Editing a minibinder against a restriction endonuclease

The target was a restriction endonuclease from the Terrabacteria group, or possibly one domain of it: MKARHAPASNDFGADLILEGNERIVIQAKRYSSKEGIKAVQEIYSARGYYKAQTAWVITNNYFTSQAIKLAESTDIQLIDRNKLVDMILNSNNPK

The starting design was an 86-residue minibinder: MSLREIIAILLREAIKIKSKFFLGVVLQALLREHKYEGFPDESIEKNAKSPEERRRAEYYKEAIKILEKGDDNAIEELIKLAKKVQ

Predicted starting complex, target first:
């Protein structure tokens, strides 16, 4: 898979697009309090616009319970700080 | 494709394209330095009051140098550095 920046930055909220067997749209958030439903709503729209199969929101923070509920109902992947750190630090370990 | 595989790809590709936006999120998550403020600057060193805080500020500076160099070992070097902070 290869990454590219979404066109014209802030275009429908997606920051990166991964291209491979499927398309994944990704939003990365920093410098904010807990991420609310706005981030989820934005990447939901971007998934539709870019005709992606999968959408992710990645943050160095945490998500509100409302954002989590919306992401569950819309099949959006939420990667909070703890999950991001775990996946990076254990990238050389299976599982 | 697993989440770990996707994150590994994102890191590698973000370093290649020098995506400061995504790499900033990664560094802040790994190093726990800024309480979500940003890249190291005079405020992180000025506000470092404990030996632990000063040590983390030094790690963050080192991480920025690793990413600016951006060679094939950058991810391994970042992981090694981040494990010292944990």
């Amino acid at each position: 898979m290869k990454a590219r920046h979404a066109p014209a930055s802030n275009d429908f909220g997606a920051d990166l697009i991964l291209e491979g067997n499927e398309r994944i749209v990704i939003q990365a958030k920093r410098y904010s309090s807990k991420e609310g439903i706005k981030a989820v709503q934005e990447i939901y729209s971007a998934r539709g616009y870019y005709k992606a199969q999968t959408a992710w929101v990645i943050t160095n923070n945490y998500f509100t319970s409302q954002a989590i509920k919306l992401a569950e109902s819309t099949d959006i992947q939420l990667i909070d700080r703890n999950k991001l750190v775990d996946m990076i630090l254990n990238s050389n370990n299976p599982k | 494709m697993s989440l770990r595989e996707i994150i590994a790809i994102l890191l590698r590709e973000a370093i290649k394209i020098k995506s400061k936006f995504f790499l900033g999120v990664v560094l802040q998550a790994l190093l726990r330095e800024h309480k979500y403020e940003g890249f190291p600057d005079e405020s992180i060193e000025k506000n470092a009051k404990s030996p632990e805080e000063r040590r983390r500020a030094e790690y963050y500076k080192e991480a920025i140098k690793i990413l600016e160099k951006g060679d094939d070992n950058a991810i391994e070097e970042l992981i090694k550095l981040a494990k010292k902070v944990q």

The binder's first two helices covered a largely hydrophobic site that included target Leu16, Ile26, Trp56, Ile58, Met87 and Ile88, bordered by polar residues such as His5, Arg30, Asn60 and Arg81. All structures and binding effects here came from prediction, not measurement, and are presumably reasonable guesses. Each variant was made from, and compared with, the parent sequence, meaning the best design up to that point.

1. Ile9Trp enlarged a residue in the binder's first helix that rested against target Met1. Computed binding fell sharply, and the variant could not be placed on the target with confidence. The indole ring may have been too bulky to lie beside the target's N-terminus.

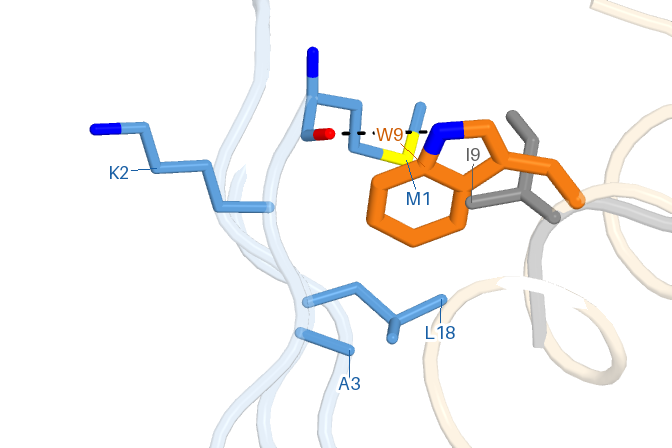
Ile9Trp near target Met1, Lys2, Ala3 and Leu18, with the old side chain gray, the new one orange and target residues blue. Throughout, dashed lines are the polar contacts of just the one model drawn; some don't hold up in repeat predictions, and the text doesn't count them.

2. Tyr36Leu replaced a binder loop residue with no consistent target contact. The variant ranked far worse and had no reliable docked structure. The contacts did not explain this, though the tyrosine may have supported the binder's own loop.

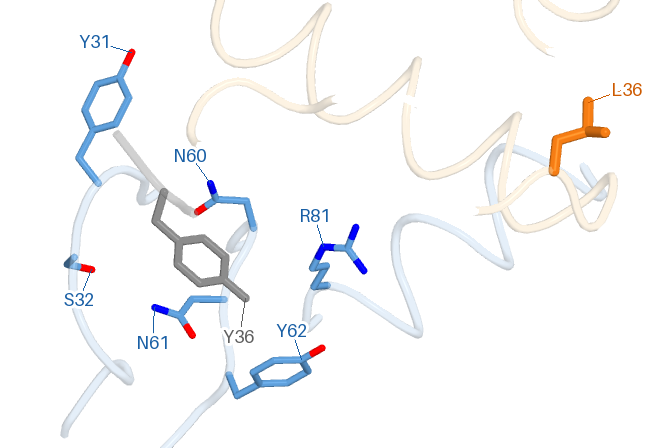
Tyr36Leu, overlaid on the parent's pose, near target Tyr31, Ser32, Asn60, Tyr62 and Arg81.

3. Glu13Lys reversed a charge in the first helix, where the glutamate touched target Lys2 and Ala3 and hydrogen-bonded to the Ala3 backbone. This scored far below the parent sequence, with an uncertain binding mode. Lysine cannot accept a hydrogen bond as a carboxylate does, and target Lys2 may have repelled it.

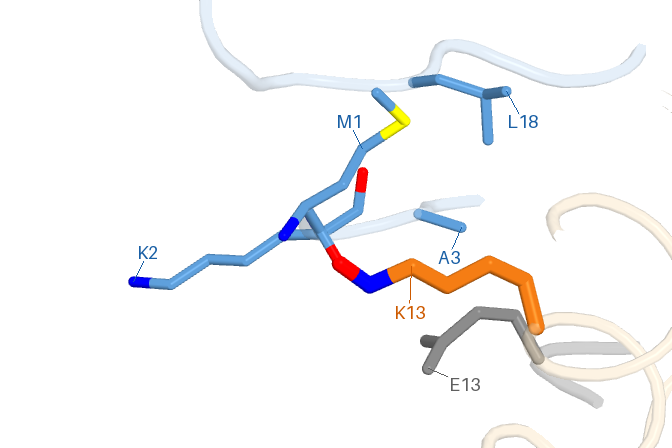
Glu13Lys beside target Met1, Lys2, Ala3 and Leu18.

4. Glu13Asn/Glu37Arg put a shorter, neutral amide at the same position and reversed the charge of a loop residue with no regular target partner. Computed binding went down, and no dependable complex emerged. Both Glu13 replacements were consistent with a need for its reach and charge, although Arg37 could have contributed here.

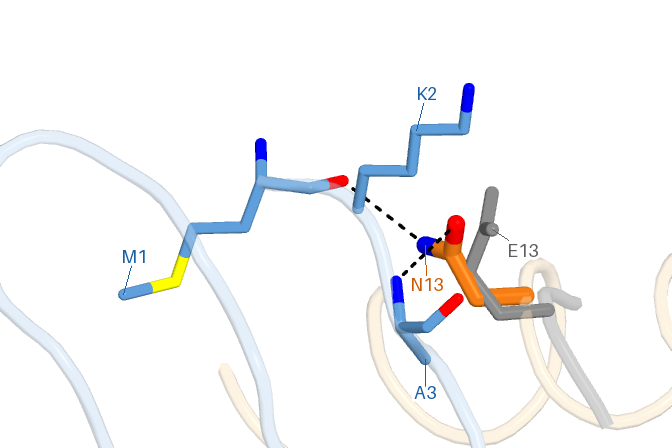
Glu13Asn beside target Met1, Lys2 and Ala3.

5. Leu11Phe introduced a ring where the first helix met target Ile88. It ranked worse, leaving the binder's placement in doubt. A rigid aromatic group probably fitted this space less well than leucine.

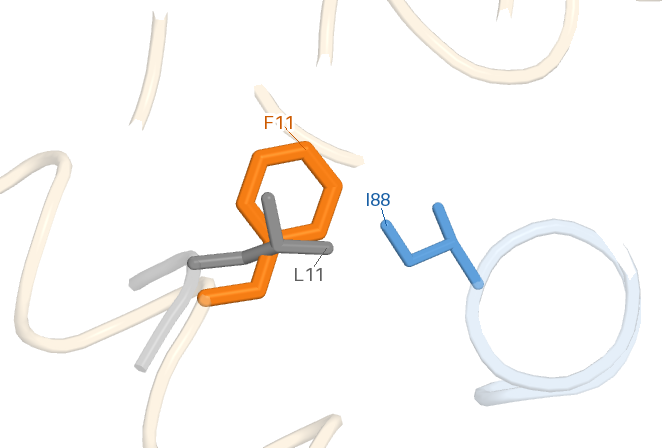
Leu11Phe next to target Ile88.

6. Ser19His altered the loop between the first two helices, where serine touched and hydrogen-bonded to target His5. Computed binding went up, and the variant became the parent sequence. His19 still lay against His5, but also reached target Asp15 and Leu16 and hydrogen-bonded to the Asp15 backbone. The imidazole apparently filled more space while still offering a polar partner. Elsewhere, binder Arg4 gained contact with target Ser91 and a hydrogen bond to the Asn90 backbone.

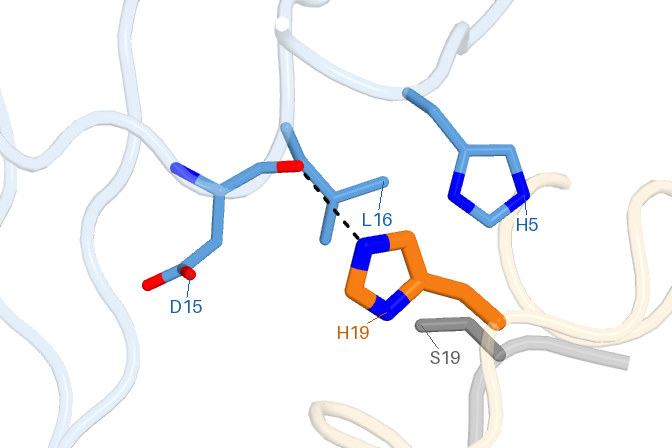
Ser19His among target His5, Asp15 and Leu16.

7. Glu37Asp shortened an acidic loop residue that now leaned on target Arg30. The ranking was essentially unchanged, and the edit was not kept. Asp37 held the contact and formed a salt bridge with Arg30, but solvent-exposed ion pairs often contribute little, which may have been the case here.

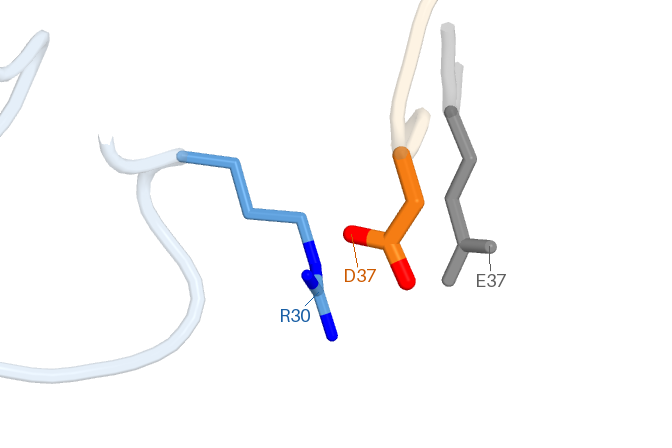
Glu37Asp next to target Arg30.

8. Phe22His/Lys83Leu changed a second-helix residue seated on target Leu16 and Ile58, and a fourth-helix residue that only grazed target Leu89. The pair scored far below the parent sequence and gave no trustworthy pose. A polar ring on a hydrophobic patch was the likelier cause, but neither edit was tested alone.

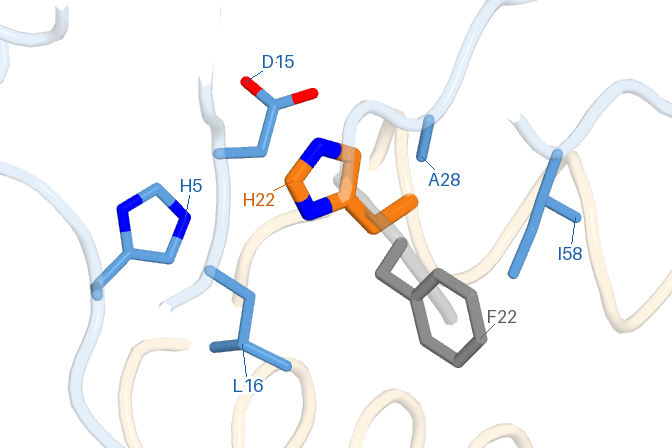
Phe22His near target His5, Asp15, Leu16, Ala28 and Ile58.

9. Ala29His/Ile79Leu involved two interface positions. Binder Ala29 sat against target Asn60 and hydrogen-bonded through its backbone to Arg81, while binder Ile79 touched target Ile88 and Leu89. Computed binding dropped steeply, and the docking became uncertain. Histidine may have crowded a spot suited to a methyl group, though the altered branching at position 79 could also have mattered.

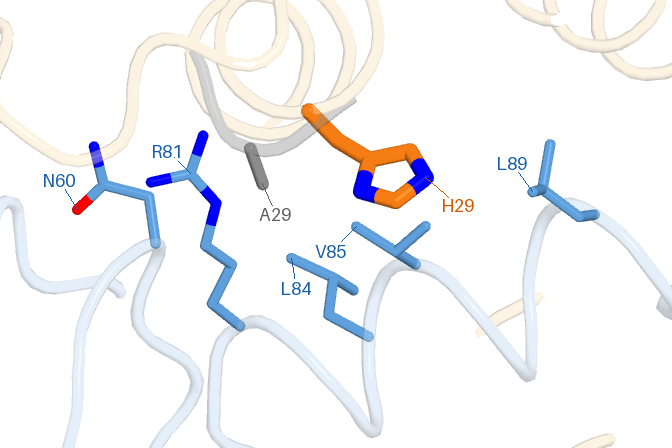
Ala29His, overlaid on the parent's pose, near target Asn60, Arg81, Leu84, Val85 and Leu89.

10. Leu10Ile/Glu37Ala rebranched a first-helix residue touching target Leu18 and Ile26, and trimmed the glutamate beside target Arg30. The variant scored level with the parent sequence and was set aside. Ile10 kept its partners and added target Trp56, Ala37 only brushed Arg30, and binder Arg4 lost its hydrogen bond to the target Asn90 backbone. Either these changes mattered little or they offset one another.

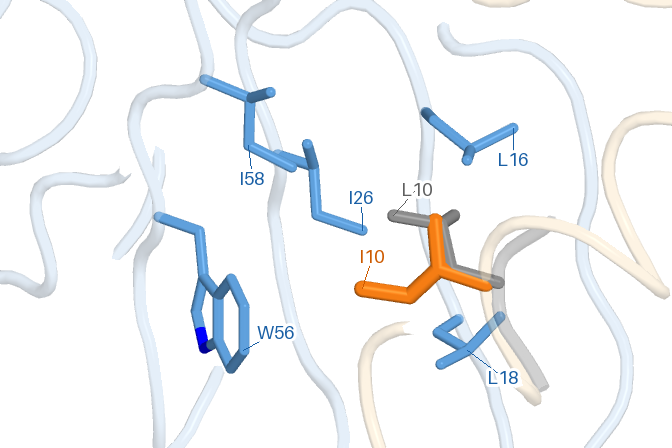
Leu10Ile among target Leu16, Leu18, Ile26, Trp56 and Ile58.

11. Arg32Pro removed a positive charge from a binder loop lying close to the like-charged target Arg81. Computed binding hardly moved, so the parent sequence stood. Pro32 made no lasting target contact, and binder Arg4 again lost its bond to the target Asn90 backbone. Any relief of repulsion was presumably small or cancelled out.

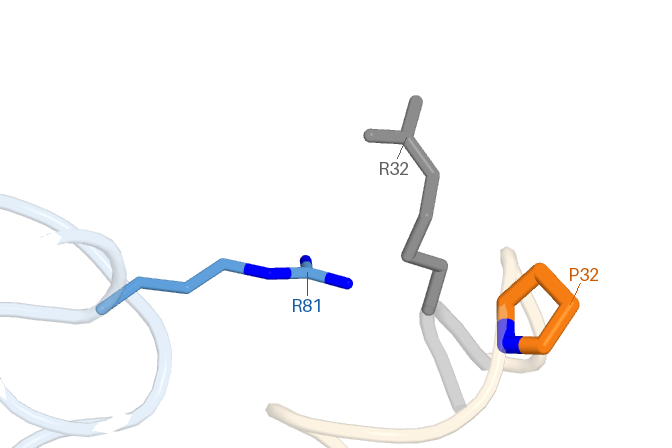
Arg32Pro near target Arg81.

12. Ile7Met/Phe39Lys changed a first-helix residue that lay on target Trp56, Ile79 and Met87, along with a loop residue lacking a stable target contact. This variant ranked better, and both edits were carried forward. Met7 kept Trp56 and Met87 but exchanged target Ile79 for Leu84, while Lys39 just skimmed target Arg30. Binder Ile9 picked up target Met1 and Leu10 picked up Leu16, whereas Arg4 left Ser91. Flexible methionine may have settled more easily into the hydrophobic surface, but the credit could not be assigned to either edit.

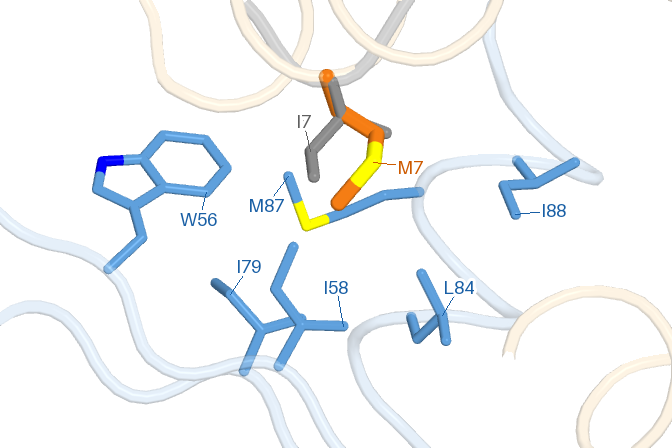
Ile7Met among target Trp56, Ile58, Ile79, Leu84, Met87 and Ile88.

13. Leu10Met lengthened the side chain that now touched target Leu16 and Ile26. It ranked about equal to the parent sequence and was not adopted. Met10 retained Ile26, gave up Leu16 and reached target Leu18, Trp56 and Ile58. Together with the isoleucine variant, this suggested a pocket tolerant of several aliphatic shapes.

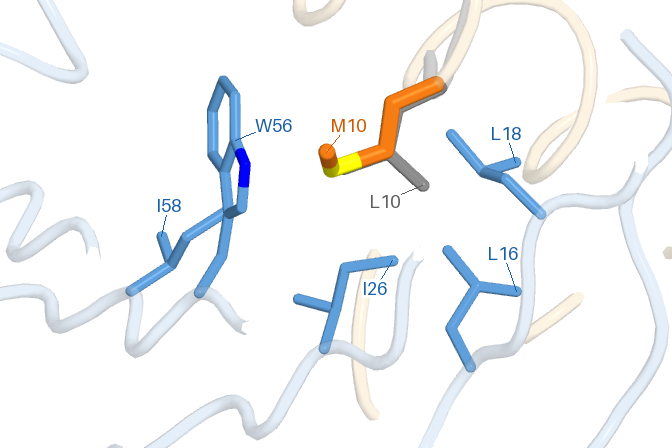
Leu10Met among target Leu16, Leu18, Ile26, Trp56 and Ile58.

14. His19Asn/Val25Ala shrank the binder histidine that met target His5, Asp15 and Leu16, and a second-helix valine lying on target Arg30, Thr59 and Asn60. Computed binding went far down, with no convincing placement of the binder. Both edits probably removed useful packing, in proportions that remained unknown.

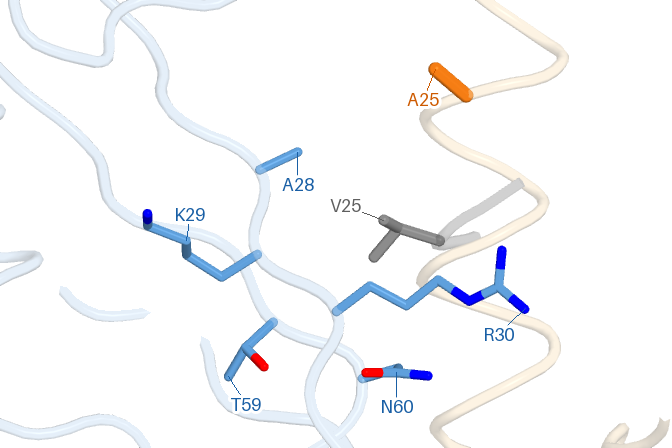
Val25Ala, overlaid on the parent's pose, near target Ala28, Lys29, Arg30, Thr59 and Asn60.

15. Leu3Val shortened a residue at the start of the first helix, against target Trp56 and Gln77. The variant scored about the same, and leucine was retained. Val3 preserved those contacts and added target Met87, while binder Met7 gained target Ile79. This end of the interface seemed to accept either hydrophobic residue.

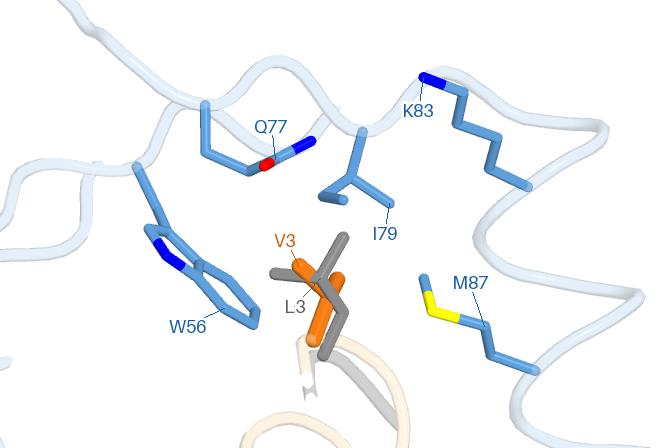
Leu3Val near target Trp56, Gln77, Ile79, Lys83 and Met87.

16. Ile79Met put an unbranched chain where the binder's fourth helix met target Ile88 and Leu89. It scored below the parent sequence. Met79 touched the same residues, although binder Leu10 lost target Leu16. The local contacts offered no clear explanation, but isoleucine's shape may have mattered, since the variant with leucine here had also ranked worse.

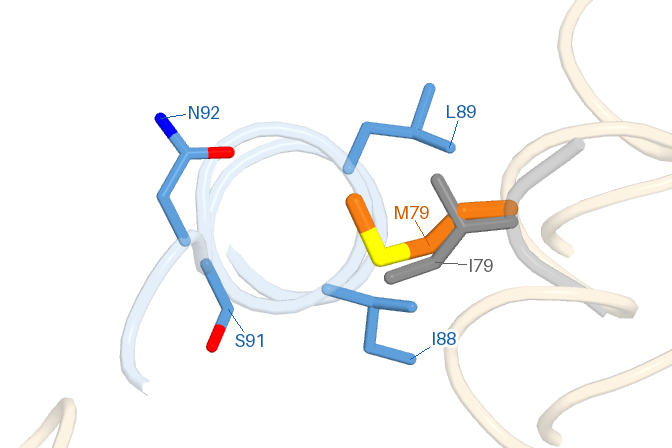
Ile79Met beside target Ile88, Leu89, Ser91 and Asn92.

17. Phe21Tyr/Tyr36Lys added a hydroxyl to a second-helix ring resting on target Ala28 and Arg30, and replaced the loop tyrosine, now in faint contact with Arg30. The result ranked far worse, and its bound arrangement was unresolved. Both variants lacking Tyr36 had thus fared badly, hinting at a structural role, although the new hydroxyl could also have been poorly accommodated.

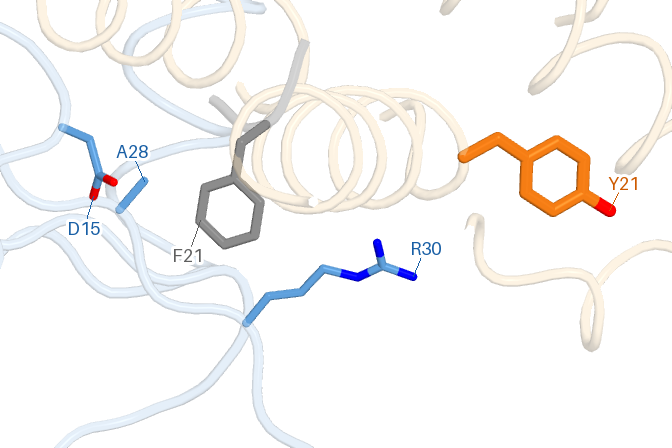
Phe21Tyr, overlaid on the parent's pose, near target Asp15, Ala28 and Arg30.

18. Leu30Ile moved the branch point of a second-helix residue that spanned target Val85, Ile88 and Leu89. Computed binding declined. Ile30 reached only Ile88, and binder Met7, Leu10 and Val25 lost touch with target Trp56, Leu16 and Asn60, respectively. Branching nearer the backbone may have shifted how the binder sat across the whole site.

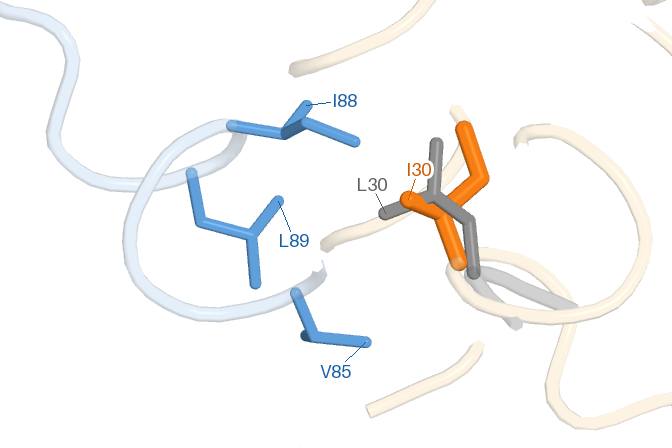
Leu30Ile beside target Val85, Ile88 and Leu89.

19. Leu31Phe enlarged a second-helix residue that had no persistent contact with the target. The variant scored above the parent sequence and replaced it. Phe31 did not engage the target either, but neighboring binder Arg32 gained a backbone hydrogen bond to target Arg81, and their like charges were no longer close. The effect was probably indirect, with packing inside the binder repositioning the loop.

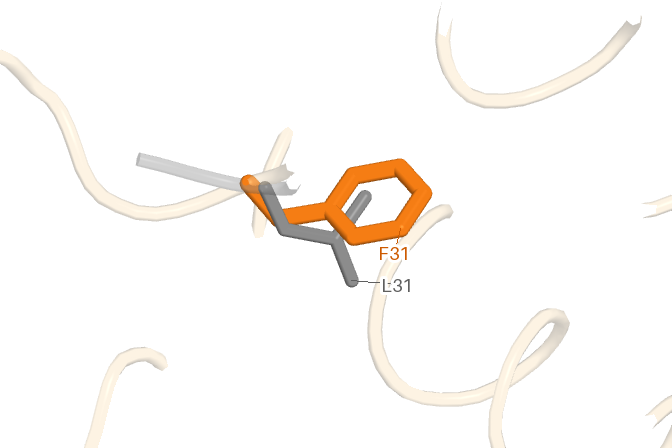
Leu31Phe, with no target residue close enough to be drawn.

The best design combined Ile7Met, Ser19His, Leu31Phe and Phe39Lys, ranked far better than the start, and had a confidently predicted interface: MSLREIMAILLREAIKIKHKFFLGVVLQALFREHKYEGKPDESIEKNAKSPEERRRAEYYKEAIKILEKGDDNAIEELIKLAKKVQ

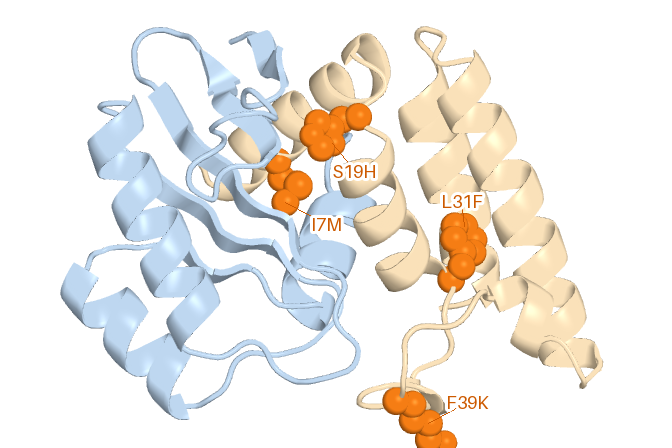
The final complex, with the target pale blue, the binder pale orange and side chains that differ from the start as orange spheres.

For this target, the predictions favored a hydrophobic center with closely fitted side chains. Binder Met7 covered target Trp56, Leu84 and Met87, Phe22 lay on Leu16 and Ile58, and Leu11, Val26, Leu30 and Ile79 gathered around target Ile88. Binder positions 3 and 10 accepted other aliphatic residues, whereas Leu11, Leu30 and Ile79 were better left alone. Paired edits suggested, less firmly, keeping Phe21 and Phe22, valine at 25 and a small residue at 29.

At the rim, the predictions favored hydrogen bonds to the target backbone, from binder Glu13 to Ala3 and from His19 to Asp15. The loop after the second helix also met target Arg81, Tyr62 and Arg30 in the final model, and Phe31 and perhaps Tyr36 seemed to help by shaping it. The changes to avoid were large rings at binder positions 9 and 11, a positive charge at 13, loss of Tyr36 and, probably, a polar residue at 22. Extra contacts or an added salt bridge did not by themselves ensure higher computed binding.